Researcher: The target is a bacterial DUF2283 domain-containing protein: MKIEYDKEVDALYIRIQEKKVSQTKEVVEGINLDIDKDGKIIGLEIIGAAERYSLKDIFNISTENLVLEKTPSKP

The starting nanobody is: QLQLVESGGGLVQAGGSLRLSCTASGSAFRMGWFRQGPGKEREFVAVITVLGGITYYVDSVKGRFTISRDNAKNTLYLQMNSLKSEDTAVYYCAAQEEPGTGFDYWGKGTRVTVSS

The two are predicted to dock like this:
Amino acid sequence: MKIEYDKEVDALYIRIQEKKVSQTKEVVEGINLDIDKDGKIIGLEIIGAAERYSLKDIFNISTENLVLEKTPSKP
Amino acid sequence: QLQLVESGGGLVQAGGSLRLSCTASGSAFRMGWFRQGPGKEREFVAVITVLGGITYYVDSVKGRFTISRDNAKNTLYLQMNSLKSEDTAVYYCAAQEEPGTGFDYWGKGTRVTVSS
């Protein structure tokens, strides 16, 4: 997962996967979902991120109850 | 590499209208207009996502400016109505090839001067 910020647009992007965007949906004004051809989320965009939120709080990331991914043992 | 060429800038009186155009040499994921006033940092004005035609505007231009795109001509427009002196700036067309990469391609700008 990758988090990117473009200060000129004040656009925060949270990328879940690296795939070609098939569709973009506006959730509400300034908040968009990029979706692949299978309907899975590629990323979330928040325009006006610093006006809406504290970027300091957004970038203060912690993880709880992580399950480490095991190497698949199937063919 | 995308090339972007703006046109349509000029001198206009307050309350007037002006339409900017930007011709792109190819396709992009998102295009937008930015502006830089005298002694100021370049600021976001409006963006349009090509897939779906989704638009977003800075608050100061909402209801006055309209961003649009002619996909057949690879041309981006900014219709500016009810112009104010604070809209005086060099206006830049910009393009983003992929989500999350920021705007990597920029035109040279077109000057808009709003007189009172």
């Amino acid at each position: 997962m990758k988090i990117e910020y473009d200060k000129e647009v004040d656009a925060l992007y949270i990328r879940i996967q690296e795939k070609k965007v098939s569709q973009t949906k506006e959730v509400v004004e300034g908040i968009n979902l990029d979706i692949d051809k299978d309907g899975k989320i590629i990323g979330l965009e928040i325009i006006g991120a610093a006006e809406r939120y504290s970027l300091k709080d957004i970038f203060n990331i912690s993880t709880e109850n992580l399950v480490l991914e095991k190497t698949p043992s199937k063919p | 590499q995308l090339q972007l060429v703006e046109s349509g800038g000029g001198l206009v009186q307050a309350g007037g209208s002006l339409r900017l155009s930007c011709t792109a040499s190819g396709s992009a994921f998102r295009m937008g207009w930015f502006r830089q006033g005298p002694g100021k940092e370049r600021e976001f004005v409006a963006v349009i996502t090509v897939l779906g035609g989704i638009t977003y505007y800075v608050d100061s231009v909402k209801g006055r400016f309209t961003i649009s795109r002619d996909n057949a001509k690879n041309t981006l427009y900014l219709q500016m109505n009810s112009l104010k002196s604070e809209d005086t700036a060099v206006y830049y067309c910009a393009a983003q090839e992929e989500p999350g990469t920021g705007f990597d391609y920029w035109g040279k700008g077109t000057r808009v001067t709003v007189s009172s």

Modeller: All structures and outcomes here are inferred from computer predictions, not measured.

Researcher: Numbering sequentially along each chain, the first step makes the binder replacements L51→F and P99→E. Both old residues touch target V21, and P99 also meets Y13 and forms a backbone hydrogen bond to R15. What happens?

Modeller: The variant greatly underperforms in silico, with no reliable placement on the target. Glutamate may suit the Y13/V21 patch poorly, though either replacement could be responsible. The starting design remains the template.

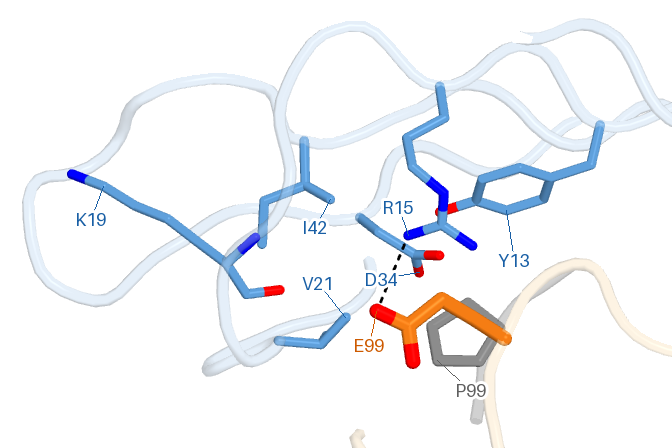
P99→E near target Y13, R15 and V21, with the old side chain gray, the new one orange and target residues blue. In every panel, a dashed line is a polar contact in that particular model; a bond that most other predictions lack is treated as absent in the text.

Researcher: What about P99→L at that patch, with F103→W, where phenylalanine rests on target V9?

Modeller: Binding is predicted to be weaker, and the arrangement is uncertain. Both side chains stay hydrophobic, so added bulk or the loss of proline's rigidity may matter.

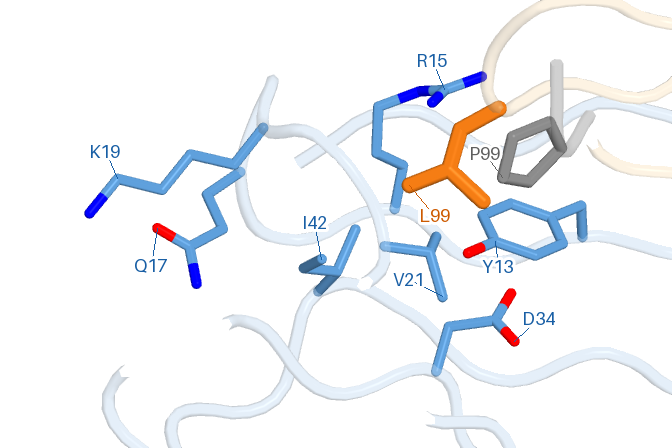
P99→L beside target Y13, R15 and V21.

Researcher: Next come F29→L and L51→K. Both old residues contact target V21, and F29 also touches D34.

Modeller: This outperforms the template in silico and takes its place. L29 keeps the V21 contact, while K51 hydrogen-bonds to the backbone of target S22. Binder R30 gains a salt bridge to target D34, and binder T101 settles against target E4 and Y5, although binder W106 leaves target E8. Lysine supplies a donor that leucine's side chain lacks, and the smaller L29 may give R30 access to D34.

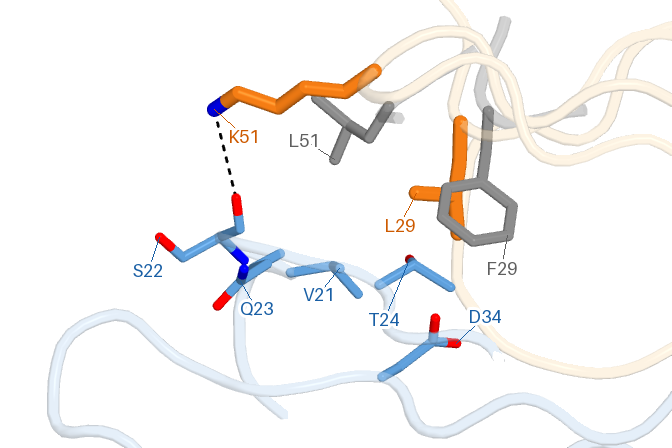
F29→L and L51→K near target V21, S22 and D34.

Researcher: And R30→Y with P99→I? R30 pairs with target D34 and E45, while P99 contacts Y13, R15, V21 and I42.

Modeller: They are expected to hurt badly, and no dependable complex emerges. Tyrosine cannot provide the positive charge between those two carboxylates, which is one plausible cause.

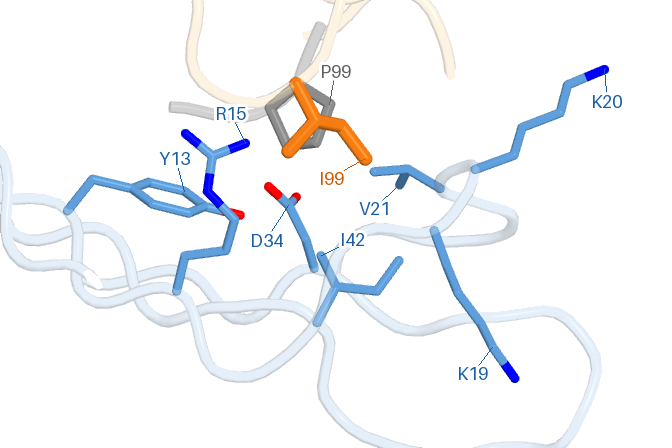
P99→I, overlaid on the template's pose, near target Y13, V21 and I42.

Researcher: How do I54→T and T101→N fare? I54 lies along target T24, K25 and E26. T101 hydrogen-bonds to target E4 and nestles among Y5, D6, A11, L12 and Y13.

Modeller: Predicted binding is much weaker, with the new contacts unresolved. Threonine offers less nonpolar surface at 54, and asparagine may fit the snug site around 101 poorly.

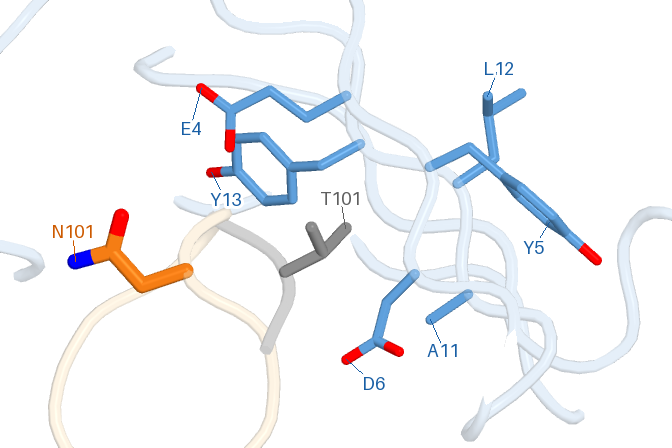
T101→N among target E4, Y5, D6 and Y13.

Researcher: Suppose Y56→L accompanies F103→W. Y56 touches target E29, G30 and I47, and F103 touches V9.

Modeller: That pair underperforms severely in silico and has no convincing position on the target. Leucine may miss the flat contact a ring can make over a glycine, while tryptophan may crowd V9.

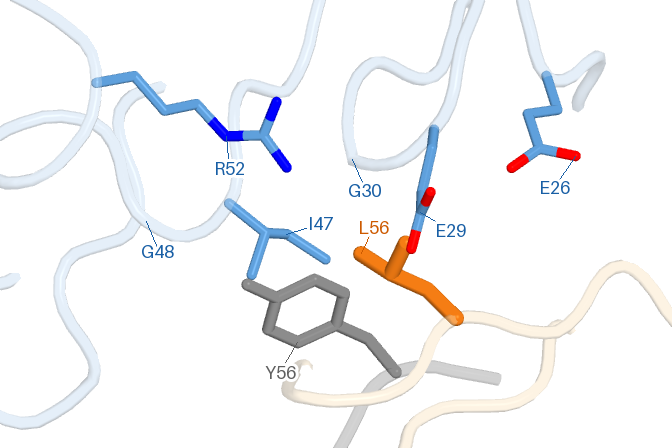
Y56→L facing target E29, G30 and I47.

Researcher: What of P99→T and T101→I? Both old residues meet target Y13, and they hydrogen-bond to R15 and E4, respectively.

Modeller: A large loss of affinity is predicted. The geometry is unclear, but giving up both proline's constraint and the hydroxyl at 101 could unsettle this loop.

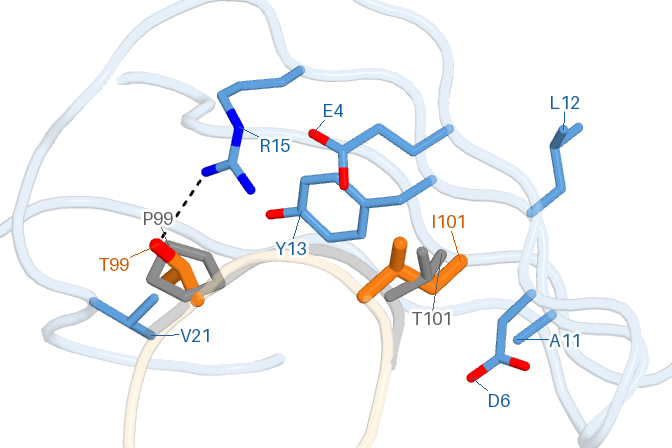
P99→T and T101→I near target E4, Y13 and R15.

Researcher: Another step combines I54→T, against target T24 through E26, with F103→M, against V9.

Modeller: It is expected to hurt greatly, and the binder cannot be placed with confidence. A smaller residue at 54 and a flexible chain replacing a ring may loosen two patches together.

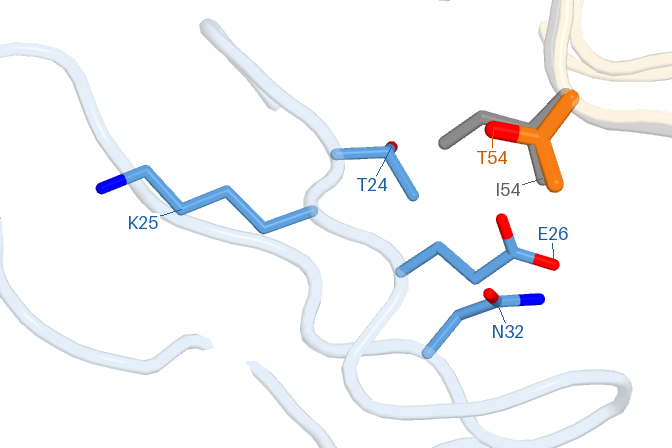
I54→T, superimposed on the template's pose, beside target T24, K25 and E26.

Researcher: What about G100→P and D104→Y? G100 only grazes target E4, Y13 and R15, and D104 has no consistent partner.

Modeller: The variant underperforms in silico, and the binder shifts. P100 contacts target Y13, V21 and R15, while Y104 meets V9 and hydrogen-bonds to D6 and E45. Other contacts also form, but binder F34 leaves target E8 and binder F44 trades target V9 for I47. The rearrangement may cost more than it gains.

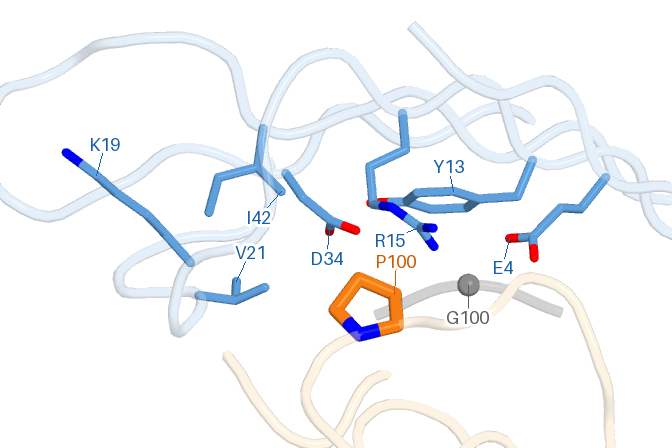
G100→P near target Y13, R15 and V21.

Researcher: And G100→P, at that lightly touching position, with K51→N, where lysine bonds to target S22's backbone?

Modeller: This is predicted to bind far more weakly, without a trustworthy pose. Asparagine may be too short to reach S22, and proline may distort the loop.

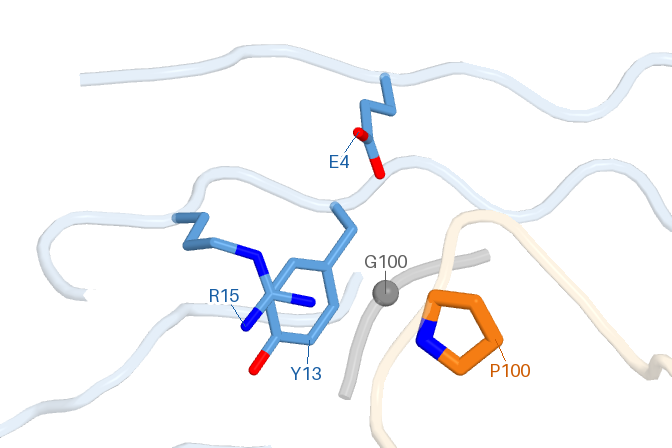
G100→P beside target E4, Y13 and R15.

Researcher: Then take L29→Y and Y56→R. Binder L29 touches target V21, and Y56 covers target E29, G30 and I47.

Modeller: Together they underperform by a wide margin in silico. No clear arrangement emerges to show arginine pairing with target E29. Losing the ring at 56 or restoring bulk at binder position 29 could be the cost.

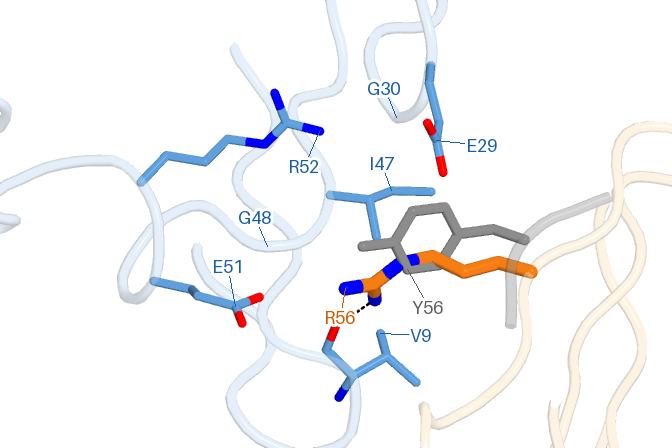
Y56→R near target E29, G30 and I47.

Researcher: How about G100→P with G102→A? G100 skims the target, while G102 makes a backbone hydrogen bond to target D6.

Modeller: Much weaker binding is expected. P100 meets target Y13, A102 touches D6 without that hydrogen bond, and binder T101 loses target Y5. The glycines may allow a backbone shape that these replacements resist.

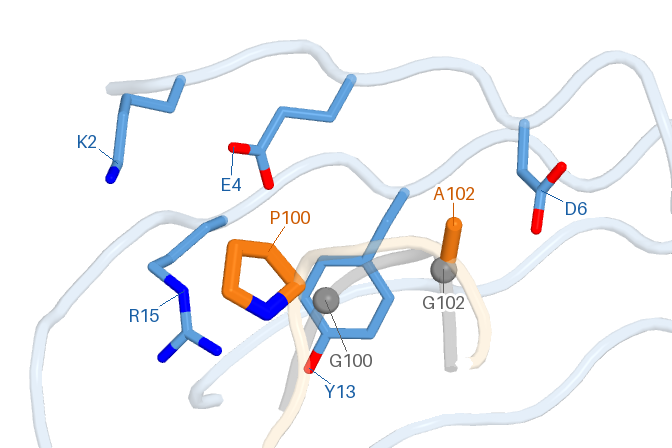
G100→P and G102→A beside target D6 and Y13.

Researcher: What follows from R30→L and G102→D? R30 bridges target D34 and E45, and G102 bonds to D6.

Modeller: The pair is expected to hurt severely, leaving no credible pose. Removing a positive charge and adding a negative one probably suits this acidic surface poorly.

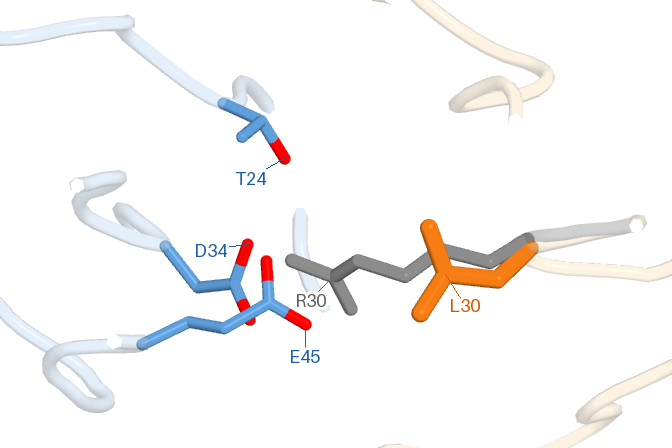
R30→L, overlaid on the template's pose, near target D34 and E45.

Researcher: Consider I54→V and T55→E. I54 spans target T24 through E26, while T55 just brushes E26.

Modeller: Predicted affinity falls sharply. V54 retains only E26, and E55 hardly engages it, although binder K51 gains contacts with target V21, S22 and T24. Reduced coverage of the strand, or repulsion between the glutamates, may explain the drop.

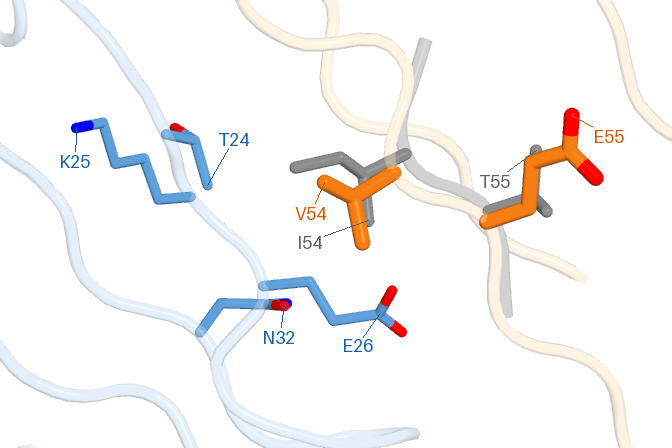
I54→V and T55→E along target T24, K25 and E26.

Researcher: What about Y56→M with G102→H? The tyrosine covers target E29, G30 and I47, and the glycine hydrogen-bonds to D6.

Modeller: They underperform heavily in silico, and the contacts cannot be resolved. Methionine lacks tyrosine's flat face, and there may be too little room for histidine beside D6.

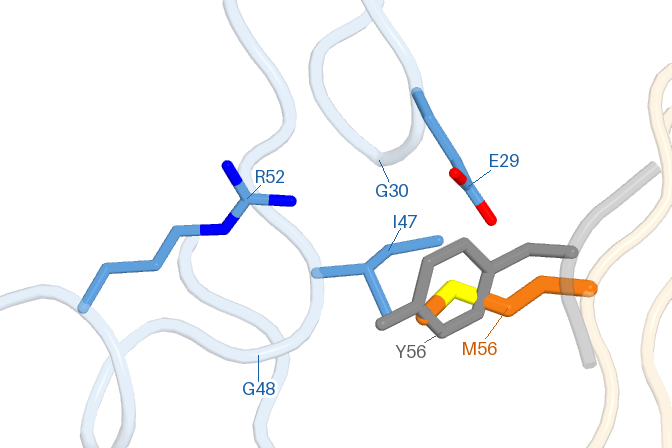
Y56→M near target E29, G30 and I47.

Researcher: And G52→E with I54→Y? Binder G52 has no lasting contact, and I54 lies along the target strand from T24 to E26.

Modeller: This variant is predicted to bind more tightly and becomes the template. E52 rests against target T24 and hydrogen-bonds to its backbone, while Y54 keeps T24, K25 and E26. Binder K62 loses its salt bridge to target E29. Fuller engagement of the strand may outweigh that loss, though neither replacement can be credited alone.

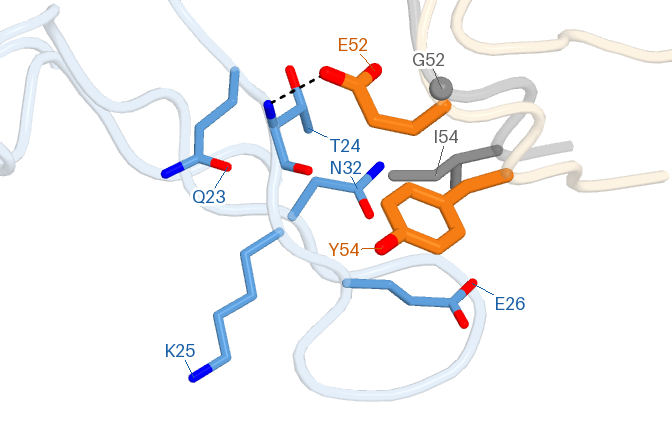
G52→E and I54→Y along target T24, K25 and E26.

Researcher: How do E52→T and Y54→R compare? The glutamate bonds to target T24, and the tyrosine spans T24 through E26.

Modeller: They are expected to hurt greatly, with the binder's placement left in doubt. Threonine may not reach T24's backbone, and arginine may cover the strand poorly or be repelled by target K25.

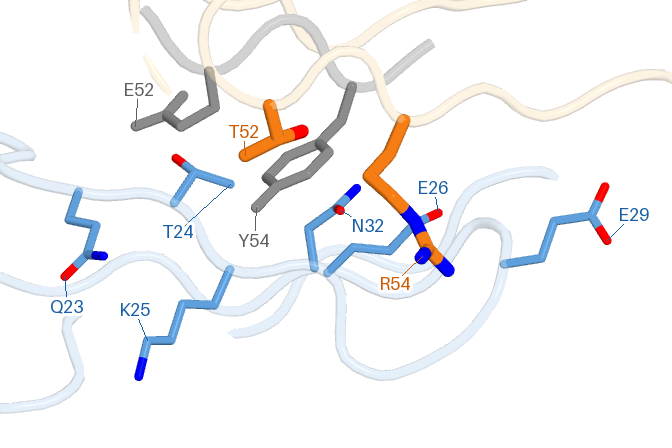
E52→T and Y54→R beside target T24, K25 and E26.

Researcher: And R30→Q with Y54→I? R30 pairs with target D34 and E45, while Y54 lies over T24, K25 and E26.

Modeller: Predicted binding is far weaker, and no reliable arrangement appears. Isoleucine at 54 is accommodated in the earlier templates, so losing R30's salt bridges is the likelier cause, though this step does not isolate it.

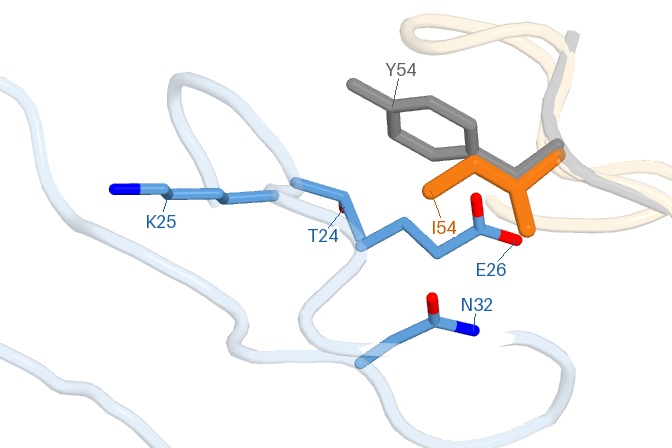
Y54→I, superimposed on the template's pose, near target T24, K25 and E26.

Researcher: Which design is best overall?

Modeller: The one carrying F29→L, L51→K, G52→E and I54→Y. It far outperforms the start in silico, with moderate confidence in its predicted interface. Its sequence is: QLQLVESGGGLVQAGGSLRLSCTASGSALRMGWFRQGPGKEREFVAVITVKEGYTYYVDSVKGRFTISRDNAKNTLYLQMNSLKSEDTAVYYCAAQEEPGTGFDYWGKGTRVTVSS

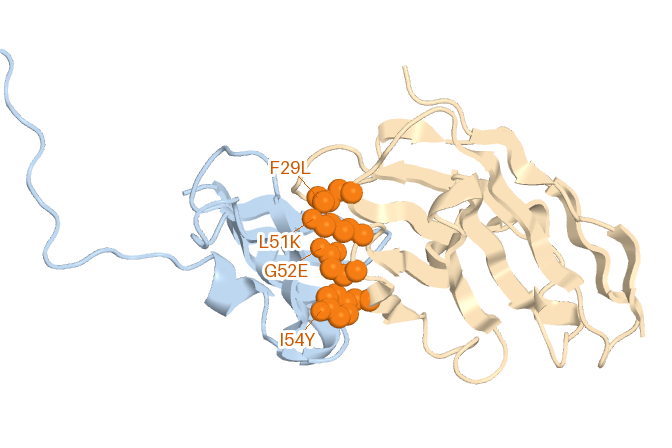
The final complex, with the target pale blue, the binder pale orange and the side chains that differ from the start as orange spheres.

Researcher: What does this target want from a binder?

Modeller: The predictions favor positive charges facing its acidic residues: binder R30 between target D34 and E45, and binder R42 against target E8. Along target S22 through E26, they favor long polar side chains that reach the backbone, as K51 and E52 do, with a broad ring at 54. Elsewhere they favor binder L29 against target V21, Y56 over target G30 and I47, and the binder's F34, F44 and F103 around target V9.

They also favor preserving the binder loop from P99 to G102, whose proline, threonine and glycines fit against target E4, D6, Y13 and R15. They disfavor removing the charge at 30, shrinking 54, giving up the ring at 56, altering F103, or stiffening or enlarging those glycines. Because the replacements come in pairs, each preference at a single position remains an inference.